Substitutions in an antibody against phage tail protein E

The target is phage tail protein E from Desulfovibrio, possibly a single domain of it: MEPIVIKLTVPLTHGAETITELRITRRPTAGDLRGVKISELTFDDIITVASRLVALPPSVLNTMDLSDFTELSGVIGAFFGSGQPTGMTL

The starting antibody Fv has a heavy chain (HC) and a light chain (LC), each numbered sequentially: VH: EVQLVQSGAEVKKPGESLKISCKASGYTSTPLFIGWVRQMPGKGLEWMGIILPSWSVARYSPSFQGQVTISADKSISTAYLQWSSLKASDTAMYYCARAKNLLSPFSYWGQGTLVTVSS VL: DIQMTQSPSSLSASVGDRVTITCQASQDIFFFLNWYQQKPGKAPKLLIYDADKLQTGVPSRFSGSGSGTDFTLTISSLQPEDIATYYCQQPSLSHGTTFGQGTKVEIK

Modelled complex:
């Protein structure tokens, strides 16, 4: 499956690494949604799911530029709609 | 720079199936979301749903869930809107529109596909 | 889920008049509010995004304002080519997308 790539306008720092893009390479699983209320998503919920999908700590993702976070949220939100499952049946 | 070209007008009878298309072209280096919007004659705009064609991930408006199918062929950057059994009340103009993500505006629109369903 | 109410439903104004259209959301949508113009027989066209940002190629007489639940589209000096129906629209991750019912603008 082709990854969804979100290029960051403001790079992130994680340890010694500089991160210039986020990559989503798989669909969320039930585990990725653990503790998340899909009917009333919060910014913390988005950070939580994103952290699991891109394998970065919430503390790193919390430093994102707001415009980058908005794009990430709008992409991840595709997986949380009412009317799940998606157009693909399990 | 992004262009959306929709399939041509359709005249159908109740009970018939239909699949209309929306082909995206132009610069597409960012994620491509395609939304579908209905406009009944003389009425306003109604969001039907949206799809990320690259992953075939679709979301539906509650009003349209189970009424239509939104699908895509990522190899040709095309989204589809499909009915298994048309009703006269499906007579409307159908637009597709492009967004970068679920929180972004519909910045590019197709020309519309007029669907007429009558006996 | 989220209802979008536009006011007025229609209006008639003279060339050069200042025109104000309002849009009210049934719950807080922050700044995620877009405005579209639809001329008769044409597809909608984006005018304003994220409450107050002017889309490229849109005349500067158009402006948007507001946040939270109350939003305004302003045409500072109405022109003959501004005859159209105007729609507000909110996108939401939890609630999906909703358009307002539209405001028809005519010239006296």
């Amino acid at each position: 499956m082709e990854p969804i790539v979100i290029k960051l306008t403001v790079p992130l720092t994680h340890g010694a690494e500089t991160i210039t893009e986020l990559r989503i390479t798989r669909r969320p699983t039930a585990g990725d949604l653990r503790g998340v209320k899909i009917s009333e998503l919060t910014f913390d919920d988005i950070i939580t799911v994103a952290s699991r999908l891109v394998a970065l700590p919430p503390s790193v993702l919390n430093t994102m530029d707001l415009s980058d976070f908005t794009e990430l949220s709008g992409v991840i939100g595709a997986f949380f709609g009412s009317g799940q499952p998606t157009g693909m049946t399990l | 720079e992004v262009q959306l070209v929709q399939s041509g007008a359709e005249v159908k009878k109740p009970g018939e199936s239909l699949k209309i298309s929306c082909k995206a072209s132009g610069y597409t280096s960012t994620p491509l979301f395609i939304g579908w919007v209905r406009q009944m004659p003389g009425k306003g705009l109604e969001w039907m749903g949206i799809i990320l064609p690259s992953w075939s991930v679709a979301r539906y408006s509650p009003s349209f869930q189970g009424q239509v199918t939104i699908s895509a062929d990522k190899s040709i950057s095309t989204a589809y809107l499909q009915w298994s059994s048309l009703k006269a009340s499906d007579t409307a103009m159908y637009y597709c529109a492009r967004a970068k993500n679920l929180l972004s505006p519909f910045s590019y629109w197709g020309q519309g596909t007029l669907v007429t369903v009558s006996s | 889920d989220i209802q979008m109410t536009q006011s007025p439903s229609s209006l008639s104004a003279s060339v050069g008049d200042r025109v104000t259209i309002t849009c009210q959301a049934s719950q807080d949508i922050f700044f995620f509010l877009n405005w579209y113009q639809q001329k008769p027989g044409k597809a909608p066209k984006l005018l304003i995004y994220d409450a107050d940002k002017l889309q490229t190629g849109v005349p500067s007489r158009f402006s948007g304002s507001g946040s939270g639940t109350d939003f305004t589209l302003t045409i500072s000096s109405l022109q003959p080519e501004d005859i159209a129906t105007y729609y507000c629209q909110q996108p939401s991750l939890s609630h999906g997308t909703t358009f307002g019912q539209g405001t028809k603008v005519e010239i006296k």

The site centers on a target helix running through Thr70, Gly74 and Ala78. HC CDR3 lies against this helix, HC Trp55 in CDR2 nestles among the target's N-terminal residues and Ile24 to Arg27, and LC CDR3 reaches the loop at target Leu41.

All structures and outcomes here are computed, and none comes from an assay. Each step is compared with the parent sequence, the best design so far.

The first step, HC Lys100Arg, is predicted to perform better against the target than the parent sequence. Lysine has no steady contact, whereas arginine forms a salt bridge with target Glu71, and neighboring HC Asn101 gains a hydrogen bond to the same glutamate. Both side chains are positive, so arginine's reach and broad guanidinium group probably make the difference. The substitution is kept.

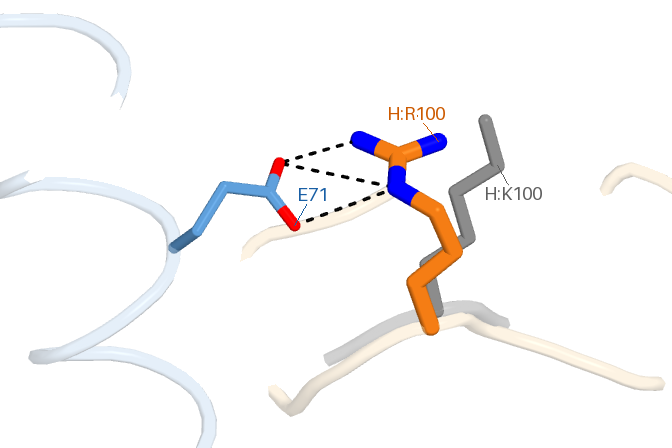
HC Lys100Arg beside target Glu71, with the old side chain gray, the new one orange and the target blue. These views use one predicted model apiece and draw its polar contacts as dashes; the text follows the consensus of the predictions, so the two can differ.

With HC Leu103Gly + LC His95Tyr, predicted binding comes out far weaker, and no reliable complex emerges. Leu103 rests on target Thr70, Ser73 and Gly74, while His95 has no steady contact. Glycine removes that nonpolar cover and loosens the loop, a plausible cause, though the tyrosine may contribute. Both are dropped.

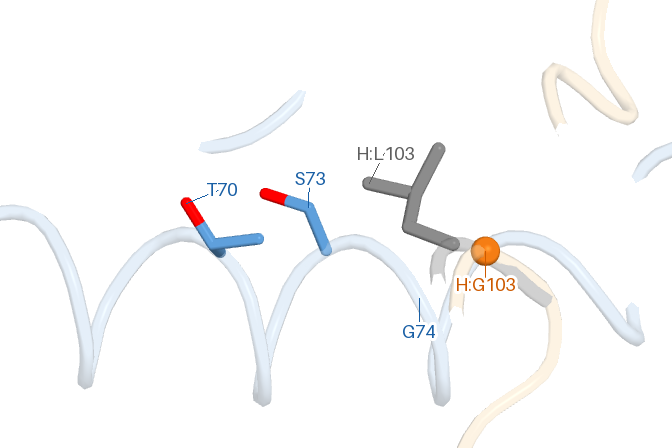
HC Leu103Gly laid onto the earlier pose, with target Thr70, Ser73 and Gly74.

The HC Ala58Ile + LC Leu93Phe + LC Ser94Asn variant is expected to leave the antibody better able to bind. Leu93 touches only target Ser73, but phenylalanine also reaches Leu41, Phe43, Ile46 and Gly77, a largely hydrophobic patch suited to an aromatic ring. Where Ser94 only grazes the target, asparagine lies against Glu40 and Leu41 and hydrogen bonds to the Leu41 backbone. HC position 58 makes no steady contact either way, and some HC contacts lapse, including the bond from Arg59 to the target Gly77 backbone. The LC changes look like the source of the gain, but none is tested alone. All three are carried forward.

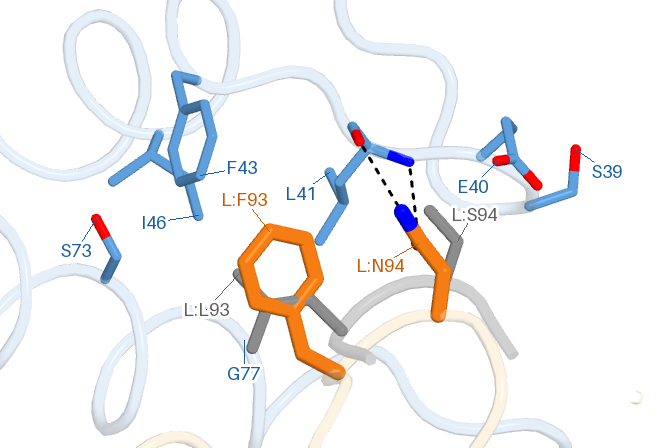
LC Leu93Phe + LC Ser94Asn with target Ser39 to Leu41, Phe43, Ile46, Ser73 and Gly77.

Consider HC Ile58Tyr, which tends to leave predicted binding about where it is. Neither side chain engages the target steadily. Next door, HC Arg59 gains hydrogen bonds to the backbone of target Gly77 and Phe80, while HC Asn101 loses its packing against Glu71. With no net benefit, Ile58 stays.

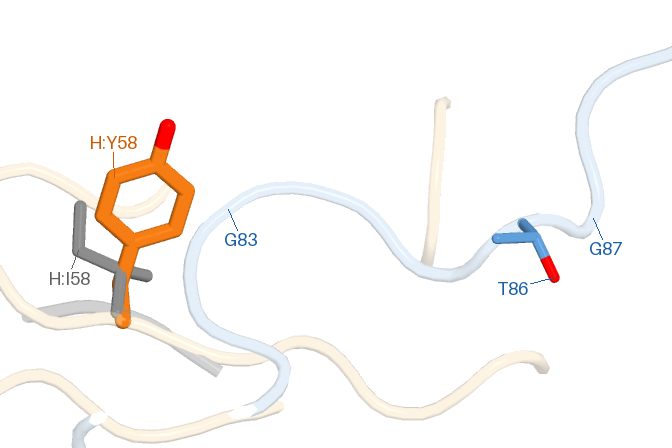
HC Ile58Tyr with target Gly83, Thr86 and Gly87.

Were the antibody to take on HC Leu103Tyr, the predicted result would be a large loss of binding, with no dependable docking. Leucine fits against the helix at target Thr70, Ser73 and Gly74, where a long, rigid phenol ring may lack room. Together with the glycine variant, this suggests a need for a medium-sized side chain. Leucine is retained.

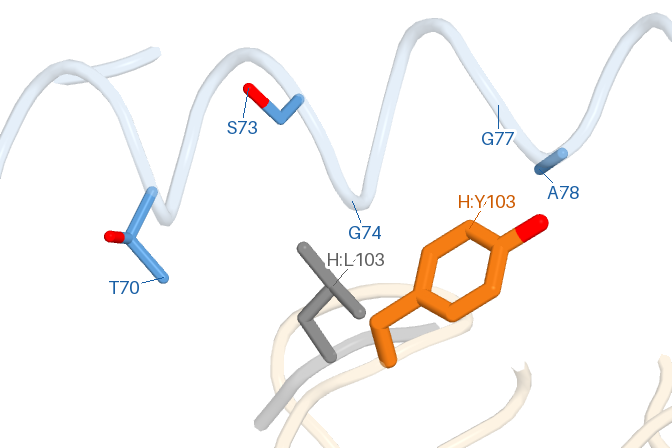
HC Leu103Tyr laid onto the earlier pose, with target Thr70, Ser73, Gly74, Gly77 and Ala78.

Against the target, HC Ile58Met + LC Phe31Asp + LC Phe93Glu performs far worse in prediction, and its placement is uncertain. Ile58 has no steady contact, but Phe31 touches target Leu66 and Phe93 fills the patch around Leu41, Phe43 and Ile46. Putting carboxylates against these nonpolar surfaces is probably costly, although the effects cannot be separated. The parent sequence stands.

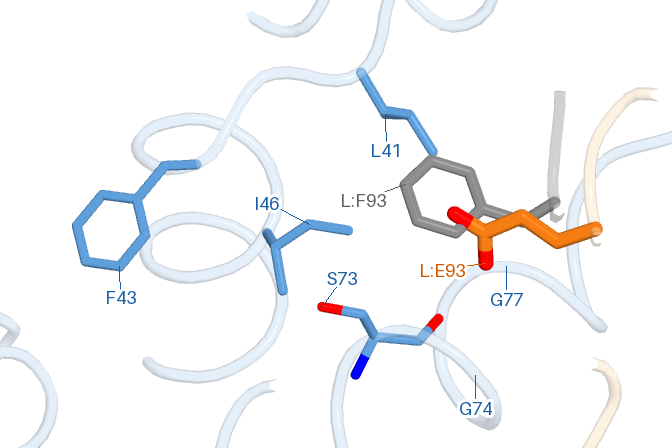
LC Phe93Glu with target Leu41, Phe43, Ile46, Ser73, Gly74 and Gly77.

With HC Pro53Val + LC Ile29Val + LC Asp52Ser, modelled binding comes out stronger. None of these positions contacts the target steadily before or after, and HC Gln65 and LC Phe93 actually lose touch with target Gln84 and Ser73, respectively. The contacts do not explain the gain, which might reflect loop shape or the removal of a negative charge. This becomes the parent sequence.

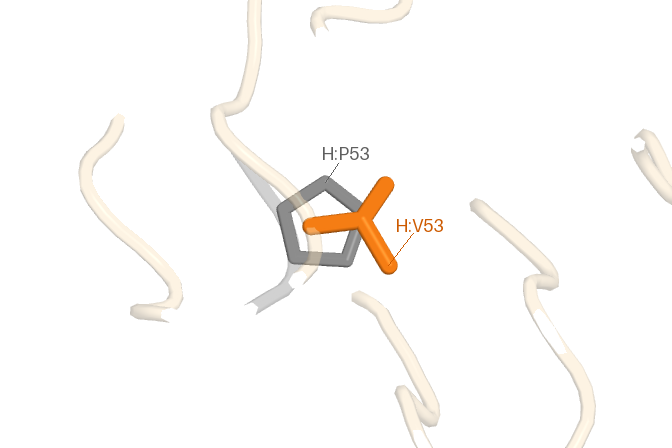
HC Pro53Val, with no target residue near enough to draw.

The HC Ser56Ile + HC Asn101Phe variant is predicted to be far less able to bind and finds no trustworthy position. Ser56 has no steady contact, whereas Asn101 hydrogen bonds to target Glu71 and sits against Gly74 and Val75. Phenylalanine cannot make that bond and adds bulk close to the helix, so it is the likelier culprit. Neither is kept.

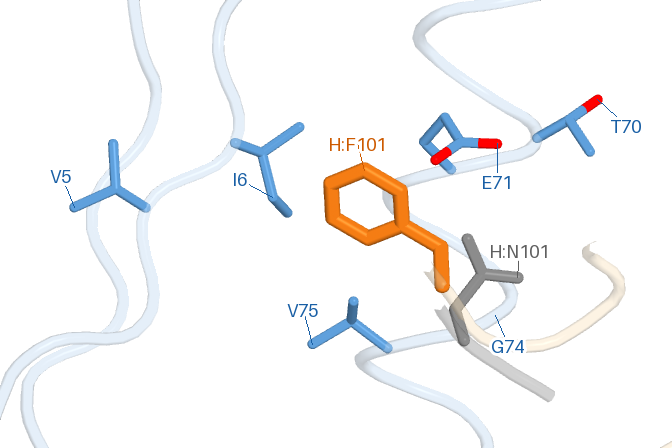
HC Asn101Phe laid onto the earlier pose, with target Val5, Ile6, Thr70, Glu71, Gly74 and Val75.

Consider LC Phe32Lys + LC Pro91Val, which tends to improve computed binding. Lysine keeps phenylalanine's contact with target Thr70 but gives up Phe43, and position 91 has no steady contact in either form. Nearby LC Phe93 trades target Phe43 for Ser73 and Ile76, while HC Leu102 and LC Asn94 lose some packing. Replacing proline may let LC CDR3 settle differently, but the contacts offer no clear cause. Both are adopted.

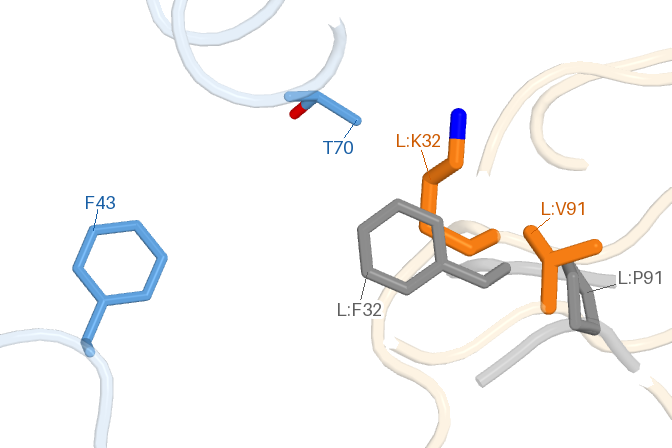
LC Phe32Lys + LC Pro91Val with target Phe43 and Thr70.

Were HC Leu102Ser + HC Leu103Thr introduced, a large loss of binding would be expected. The leucines cover target Thr70, Ser73, Gly74 and Gly77. Serine preserves the main-chain hydrogen bond to Gly74, adds another to that backbone and touches Ala78, while threonine bonds to the Thr70 backbone and still touches Gly74. However, the pair no longer covers Ser73 or Gly77, and LC Phe93 slips off Ile76 and Gly77. Extra hydrogen bonds apparently cannot replace nonpolar packing here, and the leucines stay.

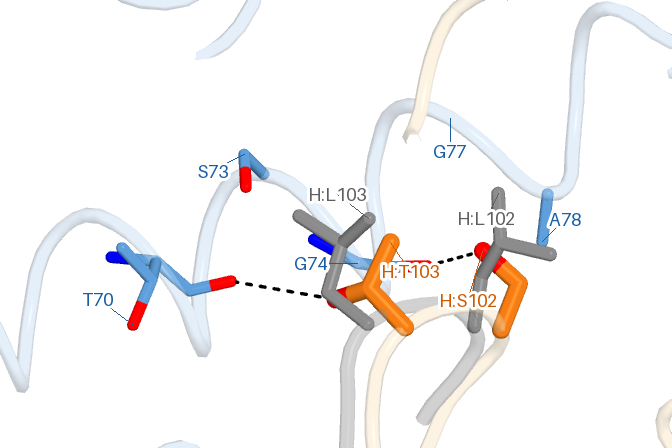
HC Leu102Ser + HC Leu103Thr with target Thr70, Ser73, Gly74, Gly77 and Ala78.

The HC Pro31Ser + HC Asn101Leu + LC Asn94Thr variant is predicted to perform far worse than the parent sequence, with no credible bound arrangement. Pro31 rests on target Ile4, Asn101 bonds to Glu71, and Asn94 bonds to the Leu41 backbone. Any of the changes could matter, though leucine, like phenylalanine earlier, leaves position 101 without a polar group for Glu71. All are discarded.

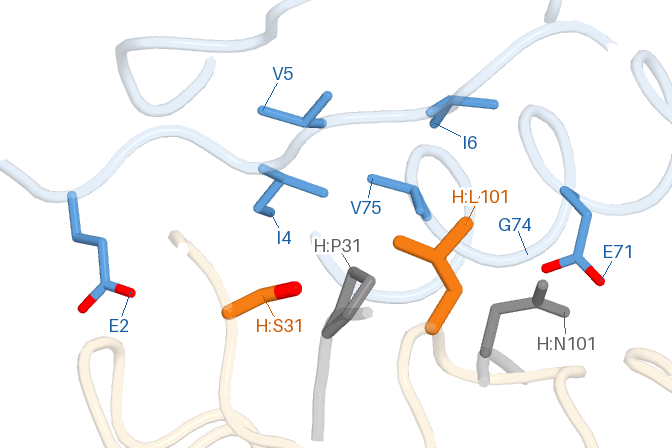
HC Asn101Leu + HC Pro31Ser with target Glu2, Ile4 to Ile6, Glu71, Gly74 and Val75.

With LC Asn94Asp, predicted binding comes out far weaker. Asparagine lies against target Glu40 and hydrogen bonds to the Leu41 backbone, but aspartate holds no steady contact, and HC Arg59 and Gln65 lose contacts too. The side chains are nearly identical in shape, which points to repulsion from Glu40 and the loss of a hydrogen bond donor. Asparagine remains.

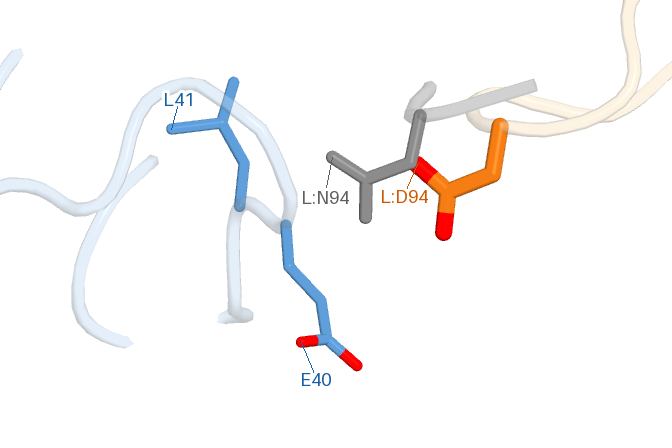
LC Asn94Asp with target Glu40 and Leu41.

The LC Thr97Ile variant is expected to leave the antibody better able to bind. Neither residue contacts the target steadily, but LC His95 gains a hydrogen bond to target Glu40 and LC Phe30 comes to rest on Phe43. The effect appears indirect, perhaps through the positioning of the LC loops. Isoleucine joins the parent sequence.

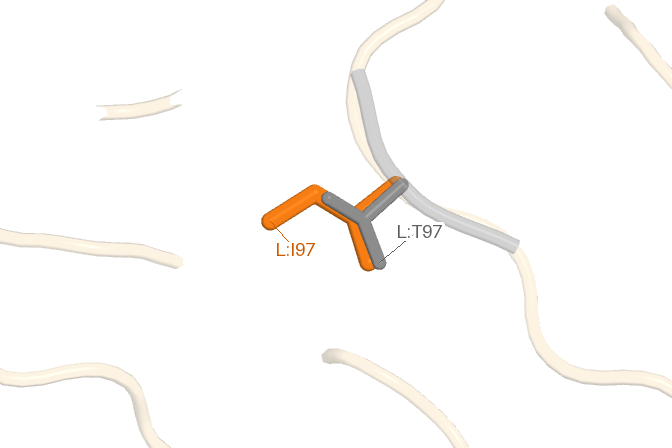
LC Thr97Ile, with no target residue near enough to draw.

Consider HC Val57Arg + HC Arg59Trp + HC Ser104Leu, which greatly worsens predicted binding and leaves the complex poorly defined. Val57 lies on target Ala78 and Phe79, Arg59 hydrogen bonds to the Gly77 and Phe80 backbone, and Ser104 only brushes Glu71. Arginine at 57 brings charge to a nonpolar spot, and tryptophan at 59 is unlikely to reproduce those bonds at the helix end. The blame cannot be divided, and none is kept.

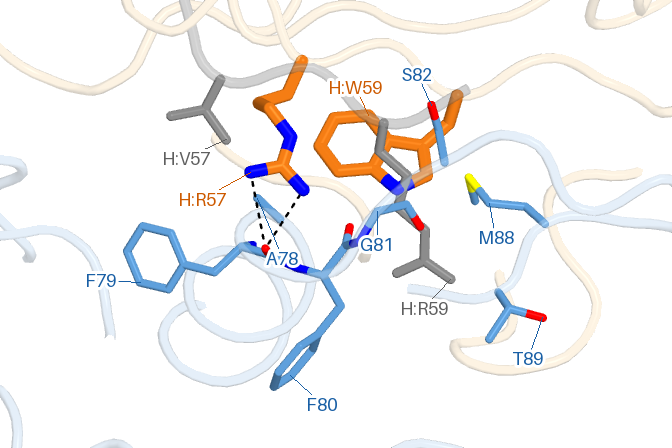
HC Arg59Trp + HC Val57Arg with target Ala78 to Ser82, Met88 and Thr89.

Were the antibody to take on LC Phe31Tyr, essentially no change in binding would be predicted. Phenylalanine by now only skims target Leu66, and tyrosine similarly skims Thr70, so this edge position seems to have room for a hydroxyl. HC Gln65 loses a bond to target Ser82 and LC Phe30 leaves Phe43, at no evident cost. Phe31 stays.

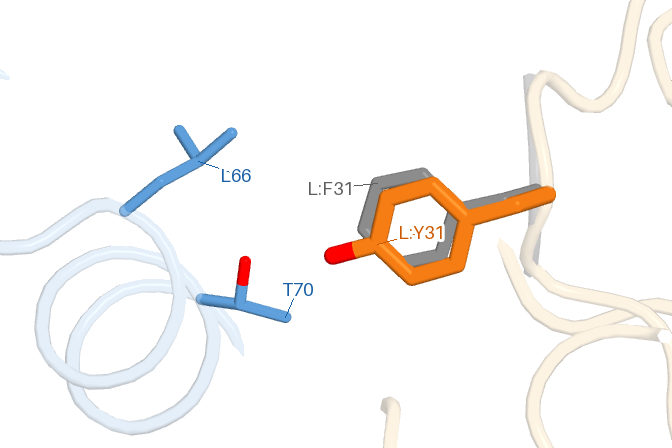
LC Phe31Tyr with target Leu66 and Thr70.

Against the target, HC Trp55Tyr + HC Leu102Asn + LC Lys32Thr is predicted to perform far worse, with no convincing complex. Trp55 contacts target Met1, Ile4, Ile24 to Arg27 and Phe79, and hydrogen bonds to the Glu2 backbone. Tyrosine's smaller ring probably cannot do the same. Asparagine also puts a polar group where Leu102 covers Gly74 and Gly77, and threonine shortens the side chain that reaches Thr70. No single cause is isolated, and the parent sequence is unchanged.

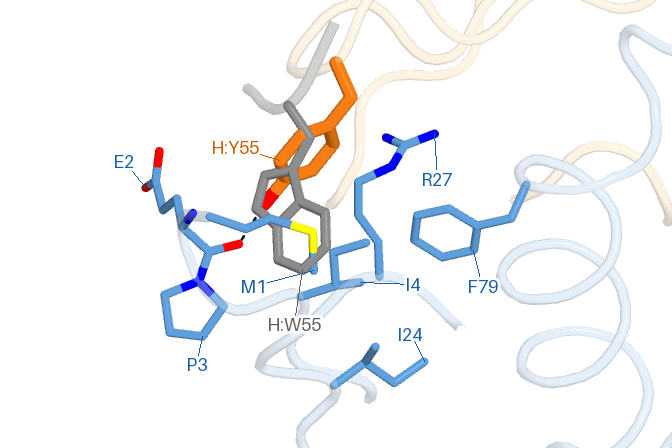
HC Trp55Tyr with target Met1 to Ile4, Ile24, Arg27 and Phe79.

The best design overall is the one formed by adding LC Thr97Ile, and it is predicted to bind far better than the start, with a confidently modelled interface. It carries HC Pro53Val + Ala58Ile + Lys100Arg and LC Ile29Val + Phe32Lys + Pro91Val + Leu93Phe + Ser94Asn + Thr97Ile.

Its sequence is: VH: EVQLVQSGAEVKKPGESLKISCKASGYTSTPLFIGWVRQMPGKGLEWMGIILVSWSVIRYSPSFQGQVTISADKSISTAYLQWSSLKASDTAMYYCARARNLLSPFSYWGQGTLVTVSS VL: DIQMTQSPSSLSASVGDRVTITCQASQDVFFKLNWYQQKPGKAPKLLIYDASKLQTGVPSRFSGSGSGTDFTLTISSLQPEDIATYYCQQVSFNHGITFGQGTKVEIK

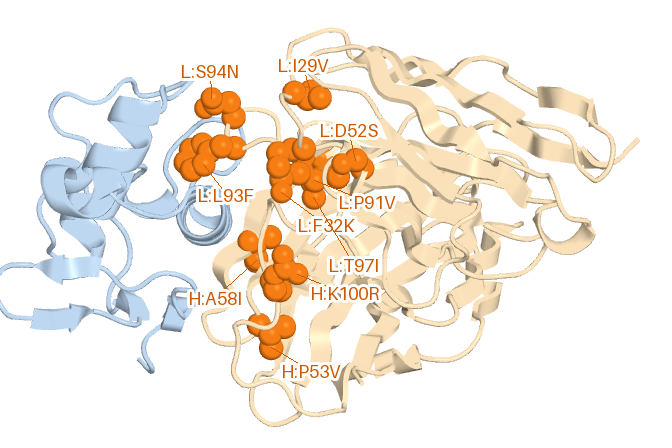
The whole final complex, with the target pale blue, the antibody pale orange and side chains that differ from the start as orange spheres.

For this target, the predictions favor nonpolar cover on the helix, with polar partners alongside. Leucines at HC 102 and 103 suit the surface around target Gly74, while arginine at HC 100 and asparagine at HC 101 engage Glu71. Phenylalanine at LC 93 suits the patch at target Leu41 and Ile46, and a neutral hydrogen bond donor at LC 94 suits the loop at Glu40 and Leu41, helped by LC His95. HC Trp55 by the target's N terminus, and HC Val57 and Arg59 at the helix end, look worth preserving, although they are changed only in combinations. Positions away from the target, such as LC 97, can also help.

The predictions disfavor tyrosine at HC 103, small polar residues in place of the leucine pair, and aspartate at LC 94. On less direct evidence, they also argue against glycine at HC 103, hydrophobic residues at HC 101 and acidic residues facing the target's nonpolar patches.